The target is a glutaredoxin family protein from Bacillota.

Target sequence: MKKITIYIRDNCIHCHHAKSWLTENSVNFEEKNISSNKEYLEELETQKINGVPYTIWTDDTTNTNGAILGFNPMKFKKEFT

Starting antibody Fv, with heavy (H:) and light (L:) chains each numbered sequentially: VH: EVQLVESGGGLIQPGGSLRLSCVVSGFSIFFPDDSWIRQAPGKGLEWVSVIYDNGIIVYADSVKGRFTISRDSSQNTLYLQMNSLRAEDTAVYYCARDDVREFAWGQGTLVTVSS VL: DIQMTQSPSPLSASVGDRVTITCQASQDIDILLNWYQQKPGKAPKLLIHDASKLRAGVPSRFSGSGSGTDFTFTISSLQPEDIATYYCQQLSIYSSTFGGGTKVEIK

In silico complex, binder last:
């Protein structure tokens, strides 16, 4: 079972597309908005991630994890369906 | 703070070409969205083009095939190459940058296309 | 391109009045809409993004609401310094378009 987190910002068209894709495909996710919480911005800066949307997951079944920078429907389909 | 300065405007005949530059100063650690917006004298705002933080480029229908947006690898300079200029391209051209910390506009550069 | 129909244009009101400006998009744009203020001879200033989110430093008398195709911008109590032209801007995946603008004047 994957636990999915997506980092987003305000005024971000690709963030809206990524969230819409997840919702339309019934994928549960936690949203971290870096415009409203500087702690989330600092989390990305610490990892040297300088763009959004940024989607991370952990999979307790396979003990694996990963990340996708940006929105790519084929990558999202591969990883989350 | 982010500051944007446009340059390269001027008077040109129809069919001519101009290249606008927008120099951005100030610190930003996020990849930005950069835009050109224009305003004909006494008229409203018209969006021209955007280059998103992921490199995707979009143009208004009125300029497709004639205008080219680009940005240097440092992301400190935004360009607009304008070819096959027409009288209706006469406007003040603004650049604008949206990074996660700031959304800022330049003060504009005037392009006049007339015989 | 998505067309934005902005009304009224122009608008005349008294200091202290509640001012309401609307934008209607020709297609569903979710909440991807900005509101700008432009004073004569100046570059536009972003007031509201994502339809309703006030930019830091913008007075609380400004507000926005709406989603989908119908959007509203409100000045709760018009001040003399609010004389300007106001624009909406849609930000869809394949285009961006400004509304025609609303010039707000004090009578």
């Amino acid at each position: 079972m994957k636990k999915i987190t997506i980092y987003i910002r305000d005024n971000c068209i690709h963030c809206h597309h990524a969230k819409s894709w997840l919702t339309e495909n019934s994928v549960n996710f936690e949203e971290k908005n870096i415009s409203s919480n500087k702690e989330y911005l600092e989390e990305l800066e610490t990892q040297k991630i300088n763009g959004v949307p940024y989607t991370i997951w952990t999979d307790d079944t396979t003990n694996t994890n990963g990340a996708i920078l940006g929105f790519n429907p084929m990558k999202f389909k591969k990883e989350f369906t | 703070e982010v500051q944007l300065v446009e340059s390269g405007g001027g008077l040109i005949q129809p069919g001519g070409s101009l290249r606008l530059s927008c120099v951005v100063s100030g610190f930003s650690i996020f990849f930005p969205d950069d835009s050109w917006i224009r305003q004909a004298p006494g008229k409203g705002l018209e969006w021209v083009s955007v280059i998103y933080d992921n490199g995707i480029i979009v143009y208004a229908d009125s300029v497709k095939g004639r205008f080219t947006i680009s940005r240097d690898s440092s992301q400190n300079t935004l360009y607009l190459q304008m070819n096959s200029l027409r009288a209706e391209d006469t406007a003040v051209y603004y650049c604008a940058r949206d990074d996660v910390r700031e959304f800022a506009w330049g003060q504009g550069t005037l392009v006049t296309v007339s015989s | 391109d998505i067309q934005m129909t902005q009304s009224p244009s122009p608008l005349s009101a008294s200091v202290g009045d509640r001012v309401t400006i609307t934008c209607q998009a020709s297609q569903d744009i979710d909440i991807l809409l900005n509101w700008y203020q432009q004073k004569p001879g100046k570059a536009p200033k972003l007031l509201i993004h994502d339809a309703s989110k006030l930019r830091a430093g913008v007075p609380s008398r400004f507000s926005g609401s709406g989603s989908g195709t119908d959007f509203t911008f409100t000045i709760s109590s018009l001040q003399p310094e609010d004389i300007a032209t106001y624009y909406c801007q849609q930000l869809s995946i394949y285009s961006s378009t400004f509304g025609g603008g609303t010039k707000v004047e004090i009578k």

All structures and effects on binding described here come from a prediction model, not from laboratory measurements.

Step 1 combines H:Ile29Phe, H:Asp53Pro and L:Ile93Leu, and the design is predicted to bind better. In CDR-H1, H:Ile29 rests against target Glu45, whereas the larger phenylalanine also reaches target Lys48, Ile49 and Asn50. In CDR-L3, leucine keeps the contacts with target Ile13 and His17 and adds His14. The CDR-H2 proline gives up the aspartate's faint contacts with target Arg9, His14 and Val52. Broader packing plausibly explains the gain, though no single mutation can be credited. All three enter the running best.

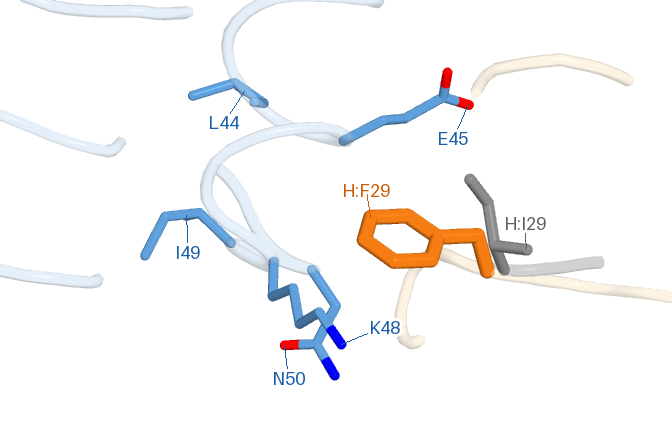
H:Ile29Phe, with the old side chain in gray, the new one in orange, and target Leu44, Glu45, Lys48, Ile49 and Asn50 in blue. Each close-up shows one of several predicted models, with close polar atoms joined by dashes; the text follows the consensus of the predictions, so the two can differ.

Step 2, L:Asp50Leu with L:Leu93Ile, ranks far worse and is discarded. L:Asp50 in CDR-L2 sits near target Asp10, so removing its charge might be expected to ease a repulsion, yet the model can no longer place the antibody reliably. The other mutation restores the starting residue beside target Ile13 and His17. That casts some suspicion on L:Asp50Leu, but the contacts do not explain so large a drop.

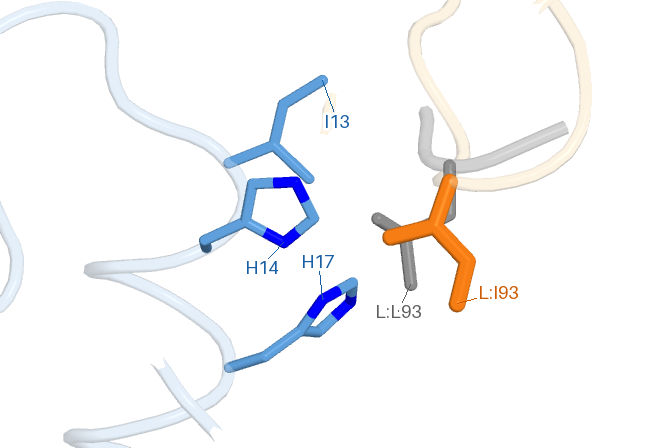
L:Leu93Ile beside target Ile13, His14 and His17.

Step 3 makes H:Ile56Gln and L:Lys53Gln, a pair predicted to be harmless, with about the same rank. In CDR-H2, glutamine grazes target His14 as isoleucine does, and also brushes target Phe71. In CDR-L2, the salt bridge from L:Lys53 to target Asp10 disappears. That bridge may be worth little, or the other mutation may offset its loss. The running best is unchanged.

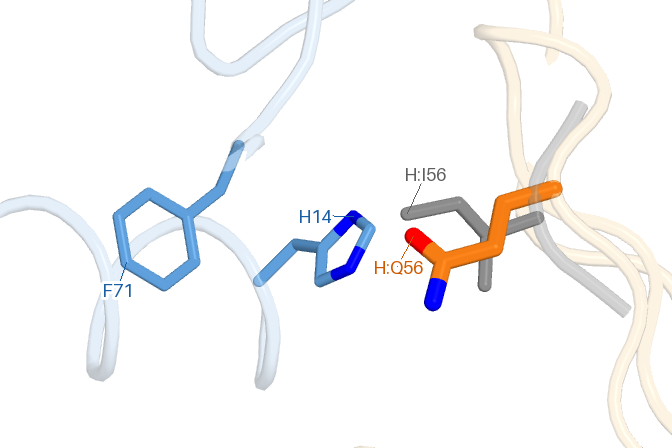
H:Ile56Gln near target His14 and Phe71, with the old binder superimposed on the new pose.

With H:Tyr52Phe and L:Leu93Tyr, step 4 is far less likely to bind, by the model. In the running best, H:Tyr52 of CDR-H2 and L:Leu93 both lie against target Ile13 and His14. The variant has no trustworthy binding geometry to inspect. The lost hydroxyl may matter, or a bulky ring at L:93 may crowd this shared patch. Neither mutation is kept.

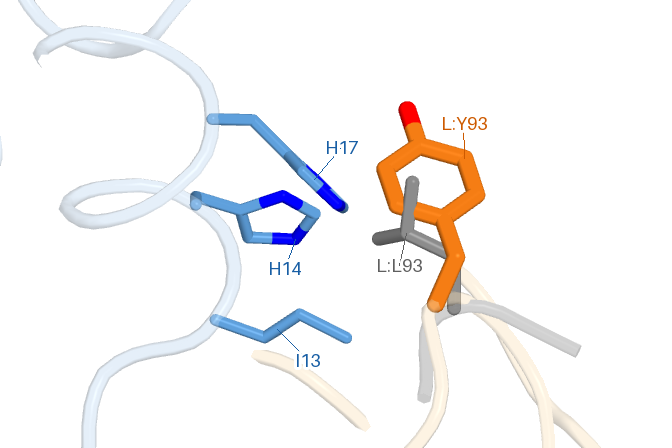
L:Leu93Tyr with target Ile13, His14 and His17.

Step 5 pairs H:Phe30Ile with L:Ser92Phe and is predicted to bind far worse. H:Phe30 in CDR-H1 covers the hydrophobic target residues Ile34, Leu41 and Leu44, along with Asn50, while L:Ser92 in CDR-L3 only skims target Ile13. The new complex is too uncertain to read. A shorter, beta-branched side chain may cover the patch poorly, or phenylalanine may not fit in the serine's space. Both are dropped.

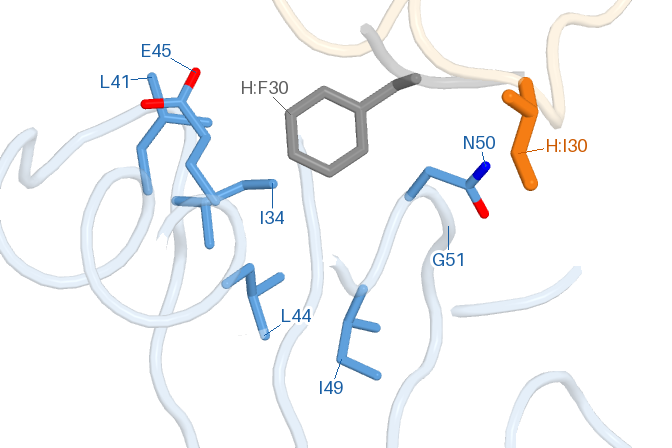
H:Phe30Ile near target Ile34, Leu41, Leu44 and Asn50, with the variant superimposed on the earlier design's pose.

In step 6, H:Phe30Gly and H:Val100Leu together are predicted to be very harmful. Glycine removes the ring from the hydrophobic patch and can loosen the loop, while leucine enlarges a CDR-H3 residue that touches target Arg9 and Ile34. Losing a whole side chain seems the likelier cause, but no dependable complex emerges to support this. The running best stands.

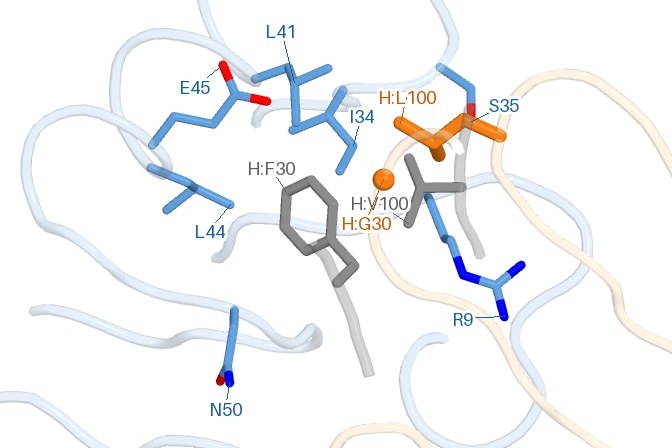
H:Val100Leu and H:Phe30Gly among target Arg9, Ile34, Ser35, Leu41 and Leu44.

Step 7 introduces H:Phe29Leu, H:Tyr52Pro and L:Leu91Ala, and ranks far worse. It removes one ring from the target's Lys48 to Asn50 loop and another from target Ile13 and His14, and trims a CDR-L3 residue that lightly meets target Asn11 and Ile13. Proline could also distort CDR-H2. With the antibody's placement unresolved, these possible costs cannot be separated, and nothing carries forward.

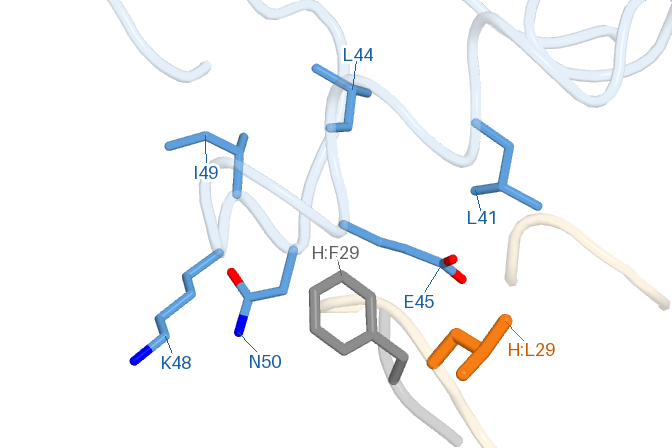
H:Phe29Leu with target Leu41, Leu44, Glu45, Lys48, Ile49 and Asn50.

Step 8 tries H:Phe29Leu with H:Tyr52Asn, and predicted binding is again far worse. The model finds no convincing arrangement even without the new proline and with L:Leu91 intact. This suggests that at least one of the two aromatic residues supplies packing that a smaller side chain cannot replace. The variant is set aside.

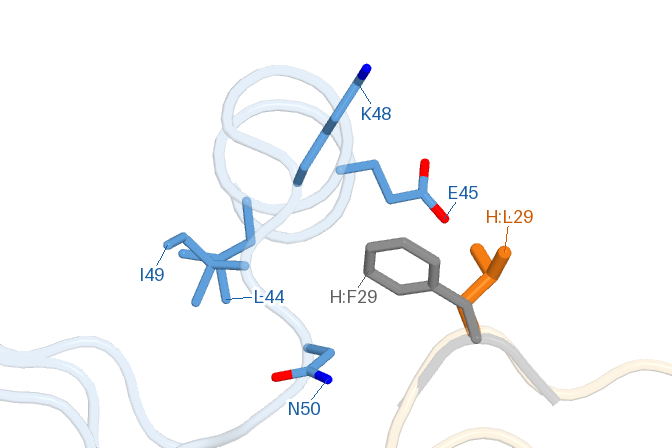
H:Phe29Leu beside target Leu44, Glu45 and the Lys48 to Asn50 loop.

H:Phe29Gln and H:Asp98Thr make the step 9 design less likely to bind, by the model. A flexible polar side chain replaces the ring along the target loop. In CDR-H3, H:Asp98 forms a salt bridge with target Arg9 and a hydrogen bond to target Asn11, and threonine cannot supply its charge. Either loss could matter, and the new contacts are uncertain. Neither mutation is retained.

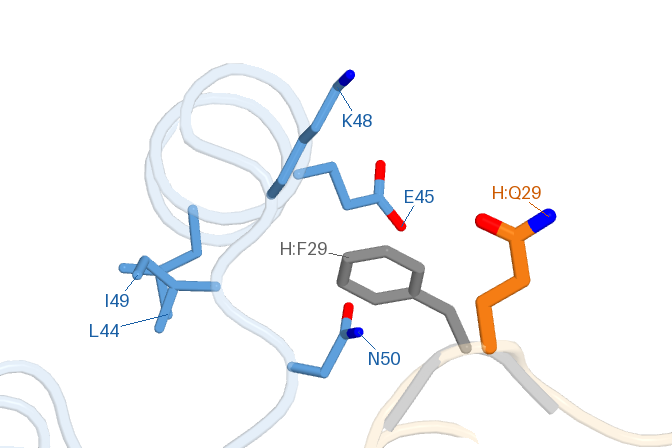
H:Phe29Gln near target Leu44, Glu45, Lys48, Ile49 and Asn50.

Step 10, H:Phe30Tyr plus H:Val100Asp, is predicted to bind far worse and is not adopted. Both original residues touch target Ile34. Although aspartate could in principle pair with target Arg9, the model yields no reliable complex. One reading is that burying a charge and a hydroxyl beside this hydrophobic surface costs more than any new polar interaction repays.

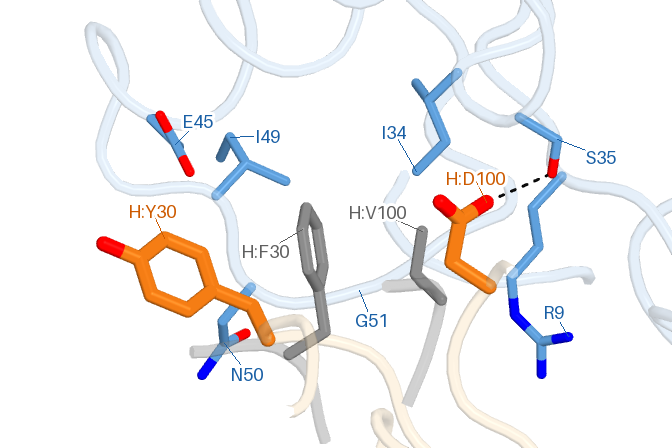
H:Phe30Tyr and H:Val100Asp with target Arg9, Ile34, Ser35 and Asn50.

Step 11 brings H:Asp98Ser and L:Ser92Glu, and it ranks worse. Serine cannot maintain the salt bridge to target Arg9 and offers little packing in exchange, while glutamate puts a charge near the nonpolar target Ile13. Both explanations are tentative because the binding mode is poorly defined. The running best remains the step 1 design.

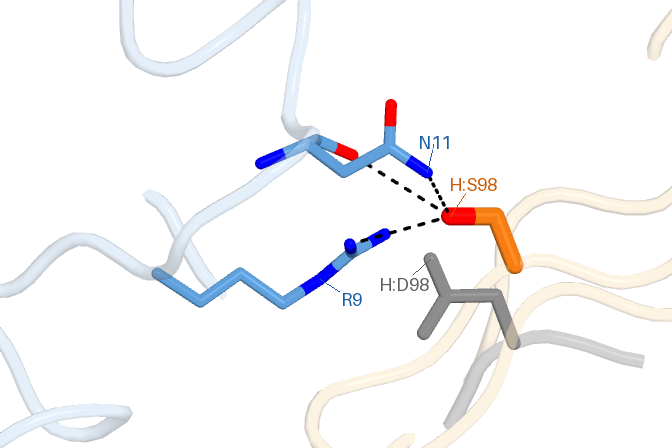
H:Asp98Ser next to target Arg9 and Asn11.

In step 12, H:Ile56Glu with L:Arg55Gln is predicted to be helpful. Glutamate, like isoleucine, only grazes target His14, and neither residue at L:55 in CDR-L2 holds a consistent target contact. Elsewhere, L:Lys53 gains packing against target Asp10. An acid is a reasonable neighbour for histidine, but these small changes do not clearly explain the gain. Both mutations join the running best.

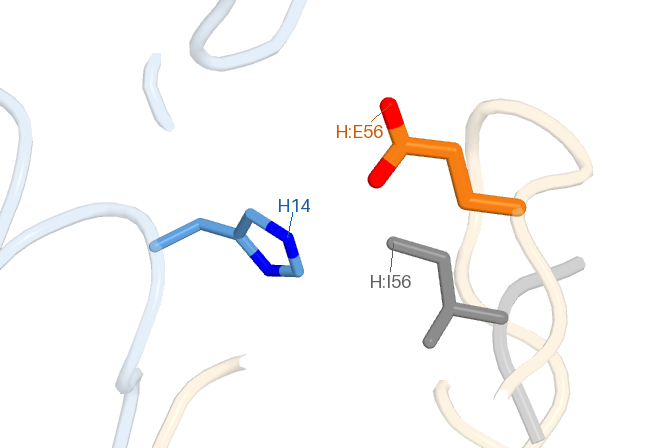
H:Ile56Glu beside target His14.

Step 13 combines H:Phe30Leu and L:Ser92Asp, and the result is predicted to bind worse. Leucine keeps target Leu41 and Asn50 but no longer reaches Ile34 or Leu44. Its neighbour H:Phe29 picks up target Leu41 and loses Lys48, Ile49 and Asn50. The aspartate merely skims target Ile13, adding a charge with no evident partner. Thinner CDR-H1 packing or that charge could be responsible, and the pair is discarded.

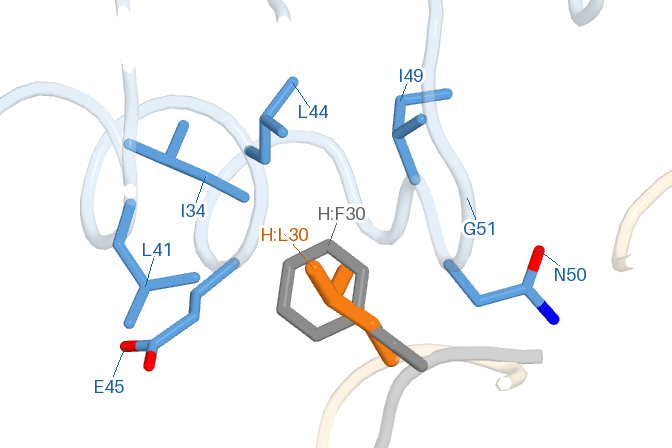
H:Phe30Leu among target Ile34, Leu41, Leu44 and Asn50.

Step 14 makes H:Phe30Leu with H:Asn54Phe, and this design is more likely to bind, by the model. Leucine again touches only target Leu41 and Asn50, and L:Lys53 loses its packing against target Asp10. In CDR-H2, however, an asparagine with no lasting contact becomes a ring lying across target Gly51, Val52, Leu69 and Gly70. Glycines leave the backbone accessible, which suits a flat aromatic face. Since step 13 shares the leucine, H:Phe54 is the probable source of the gain. Both mutations are carried forward.

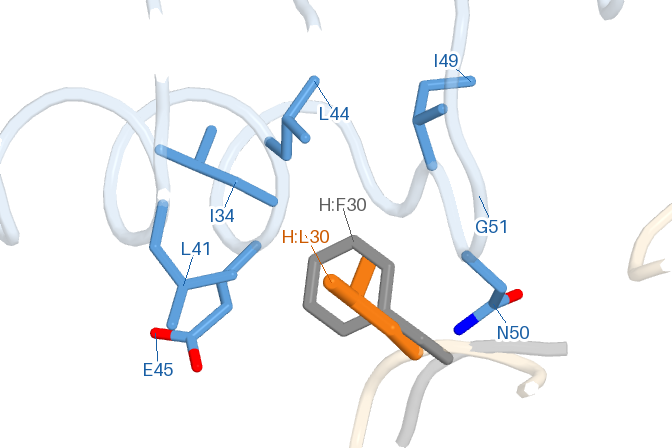
H:Phe30Leu with target Ile34, Leu41, Leu44, Asn50 and Gly51.

Step 15, H:Leu30Tyr with L:Leu91Phe, ranks worse. Tyrosine hydrogen bonds to target Arg9 and lies against Ile34, Asn50, Gly51 and Val52, but leaves Leu41. L:Phe91 stays marginal, brushing target Asn11 as well as Ile13. The wider contacts do not account for the decline, though the loss of target Leu41 or crowding by either ring might. The running best stays as it is.

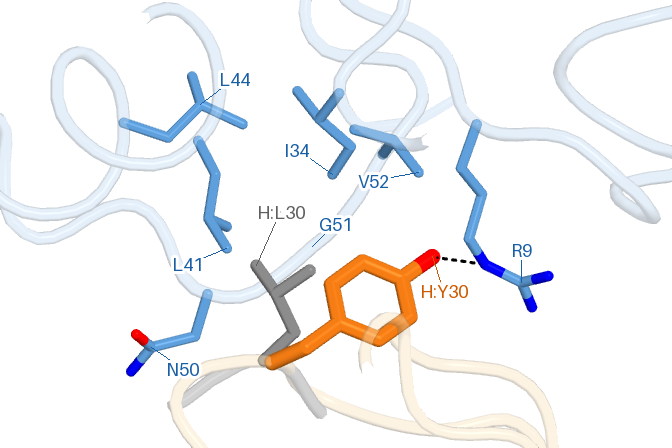
H:Leu30Tyr near target Arg9, Ile34, Leu41, Asn50 and Val52.

The mutations of step 16, H:Asp33Glu and H:Phe54Thr, are together predicted to be very harmful. Glutamate preserves the CDR-H1 salt bridge to target Arg9, but threonine retains only a faint touch on target Leu69 from the patch the ring covers. CDR-H1 also rearranges: H:Phe29 loses target Leu44, Glu45 and Ile49, while H:Phe31 takes up target Leu41, Leu44 and Ile49. The missing ring is a likely cause, although the longer acid may disturb the loop. Neither is kept.

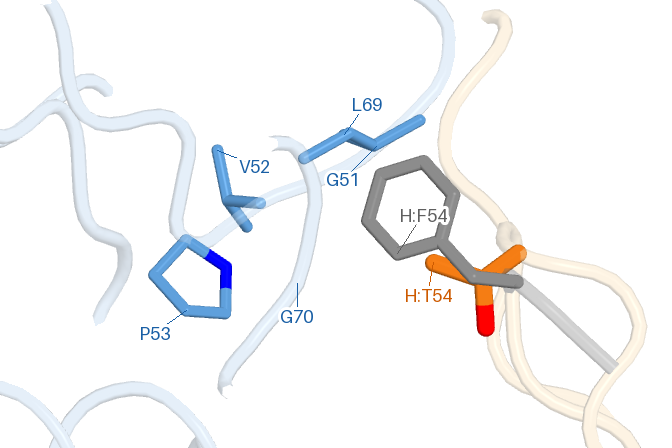
H:Phe54Thr with target Gly51, Val52, Pro53, Leu69 and Gly70.

Step 17 changes CDR-H3 with H:Asp98Leu and H:Val100Leu, and is predicted to bind better. H:Leu98 trades the salt bridge and hydrogen bond for packing against the same target residues, Arg9 and Asn11. H:Leu100 keeps target Arg9 and Ile34 and extends to Ser35. With H:Asp33 still pairing with the arginine, a second acid may be dispensable if its replacement fills the space, which threonine and serine may have failed to do. Those earlier variants carry other mutations, so the comparison is loose. Both leucines enter the running best.

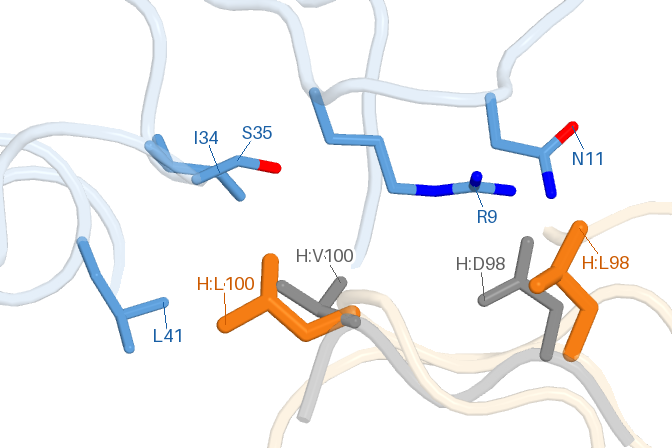
H:Val100Leu and H:Asp98Leu beside target Arg9, Asn11, Ile34 and Ser35.

With H:Phe29Ser and H:Phe54Asn, step 18 ranks far worse. H:Phe29 in the running best spans target Leu44, Glu45, Lys48, Ile49 and Asn50, with a backbone hydrogen bond to Asn50, and H:Phe54 covers the patch around target Val52 and Leu69. Neither small polar replacement stays in contact. L:Ile31 also loses target His16, and L:Asp50 approaches the like-charged target Asp10. The rings appear important, although their shares cannot be separated, and both stay.

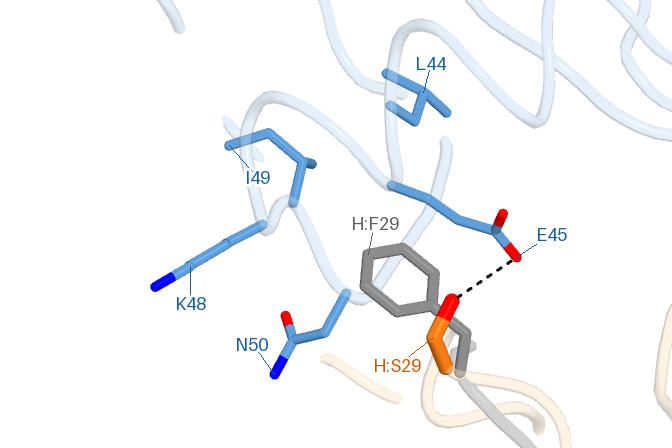
H:Phe29Ser near target Leu44, Glu45, Lys48, Ile49 and Asn50.

The overall best is the step 17 design, which has a confidently modelled interface and is predicted to bind far better than the start. It carries H:Ile29Phe, H:Phe30Leu, H:Asp53Pro, H:Asn54Phe, H:Ile56Glu, H:Asp98Leu, H:Val100Leu, L:Arg55Gln and L:Ile93Leu.

Final sequence: VH: EVQLVESGGGLIQPGGSLRLSCVVSGFSFLFPDDSWIRQAPGKGLEWVSVIYPFGEIVYADSVKGRFTISRDSSQNTLYLQMNSLRAEDTAVYYCARLDLREFAWGQGTLVTVSS VL: DIQMTQSPSPLSASVGDRVTITCQASQDIDILLNWYQQKPGKAPKLLIHDASKLQAGVPSRFSGSGSGTDFTFTISSLQPEDIATYYCQQLSLYSSTFGGGTKVEIK

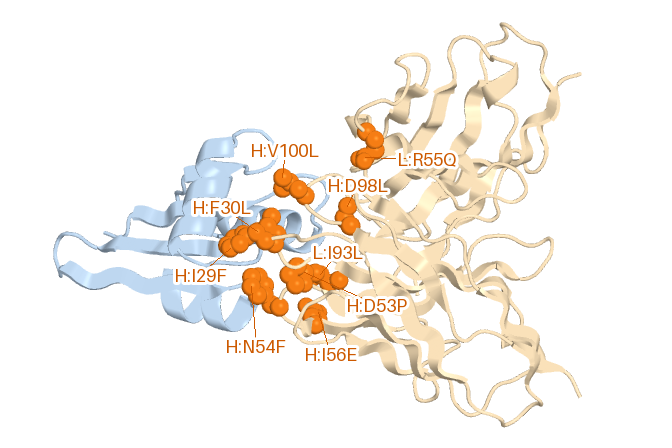
The whole final complex, with the target in pale blue, the binder in pale orange and side chains that differ from the start as orange spheres.

Against this target, the predictions favor broad hydrophobic packing around a few polar anchors. Phenylalanine suits H:29, along the target's Lys48 to Asn50 loop, and H:54, over target Gly51, Val52, Leu69 and Gly70. Leucine or phenylalanine at H:30 covers target Leu41, while H:Phe31 makes a backbone hydrogen bond with target Asn50. Target Arg9 is best served by an acid at H:33 with leucines at H:98 and H:100. The target helix bearing Ile13, His14, His16 and His17 takes packing from H:Tyr52, L:Ile31, L:Leu32 and L:Leu93, and hydrogen bonds from H:Glu56 and L:Asp30.

The predictions disfavor designs that shrink the aromatic residues at H:29, H:52 or H:54, put glycine, isoleucine or tyrosine at H:30, place small polar residues at H:98 or an acid at H:100, or add bulk or negative charge at L:92. Each of these warnings rests on mutations made in combination. The most consistent preference is for keeping aromatic faces against the target's loops and filling the space around its paired Arg9 with nonpolar side chains.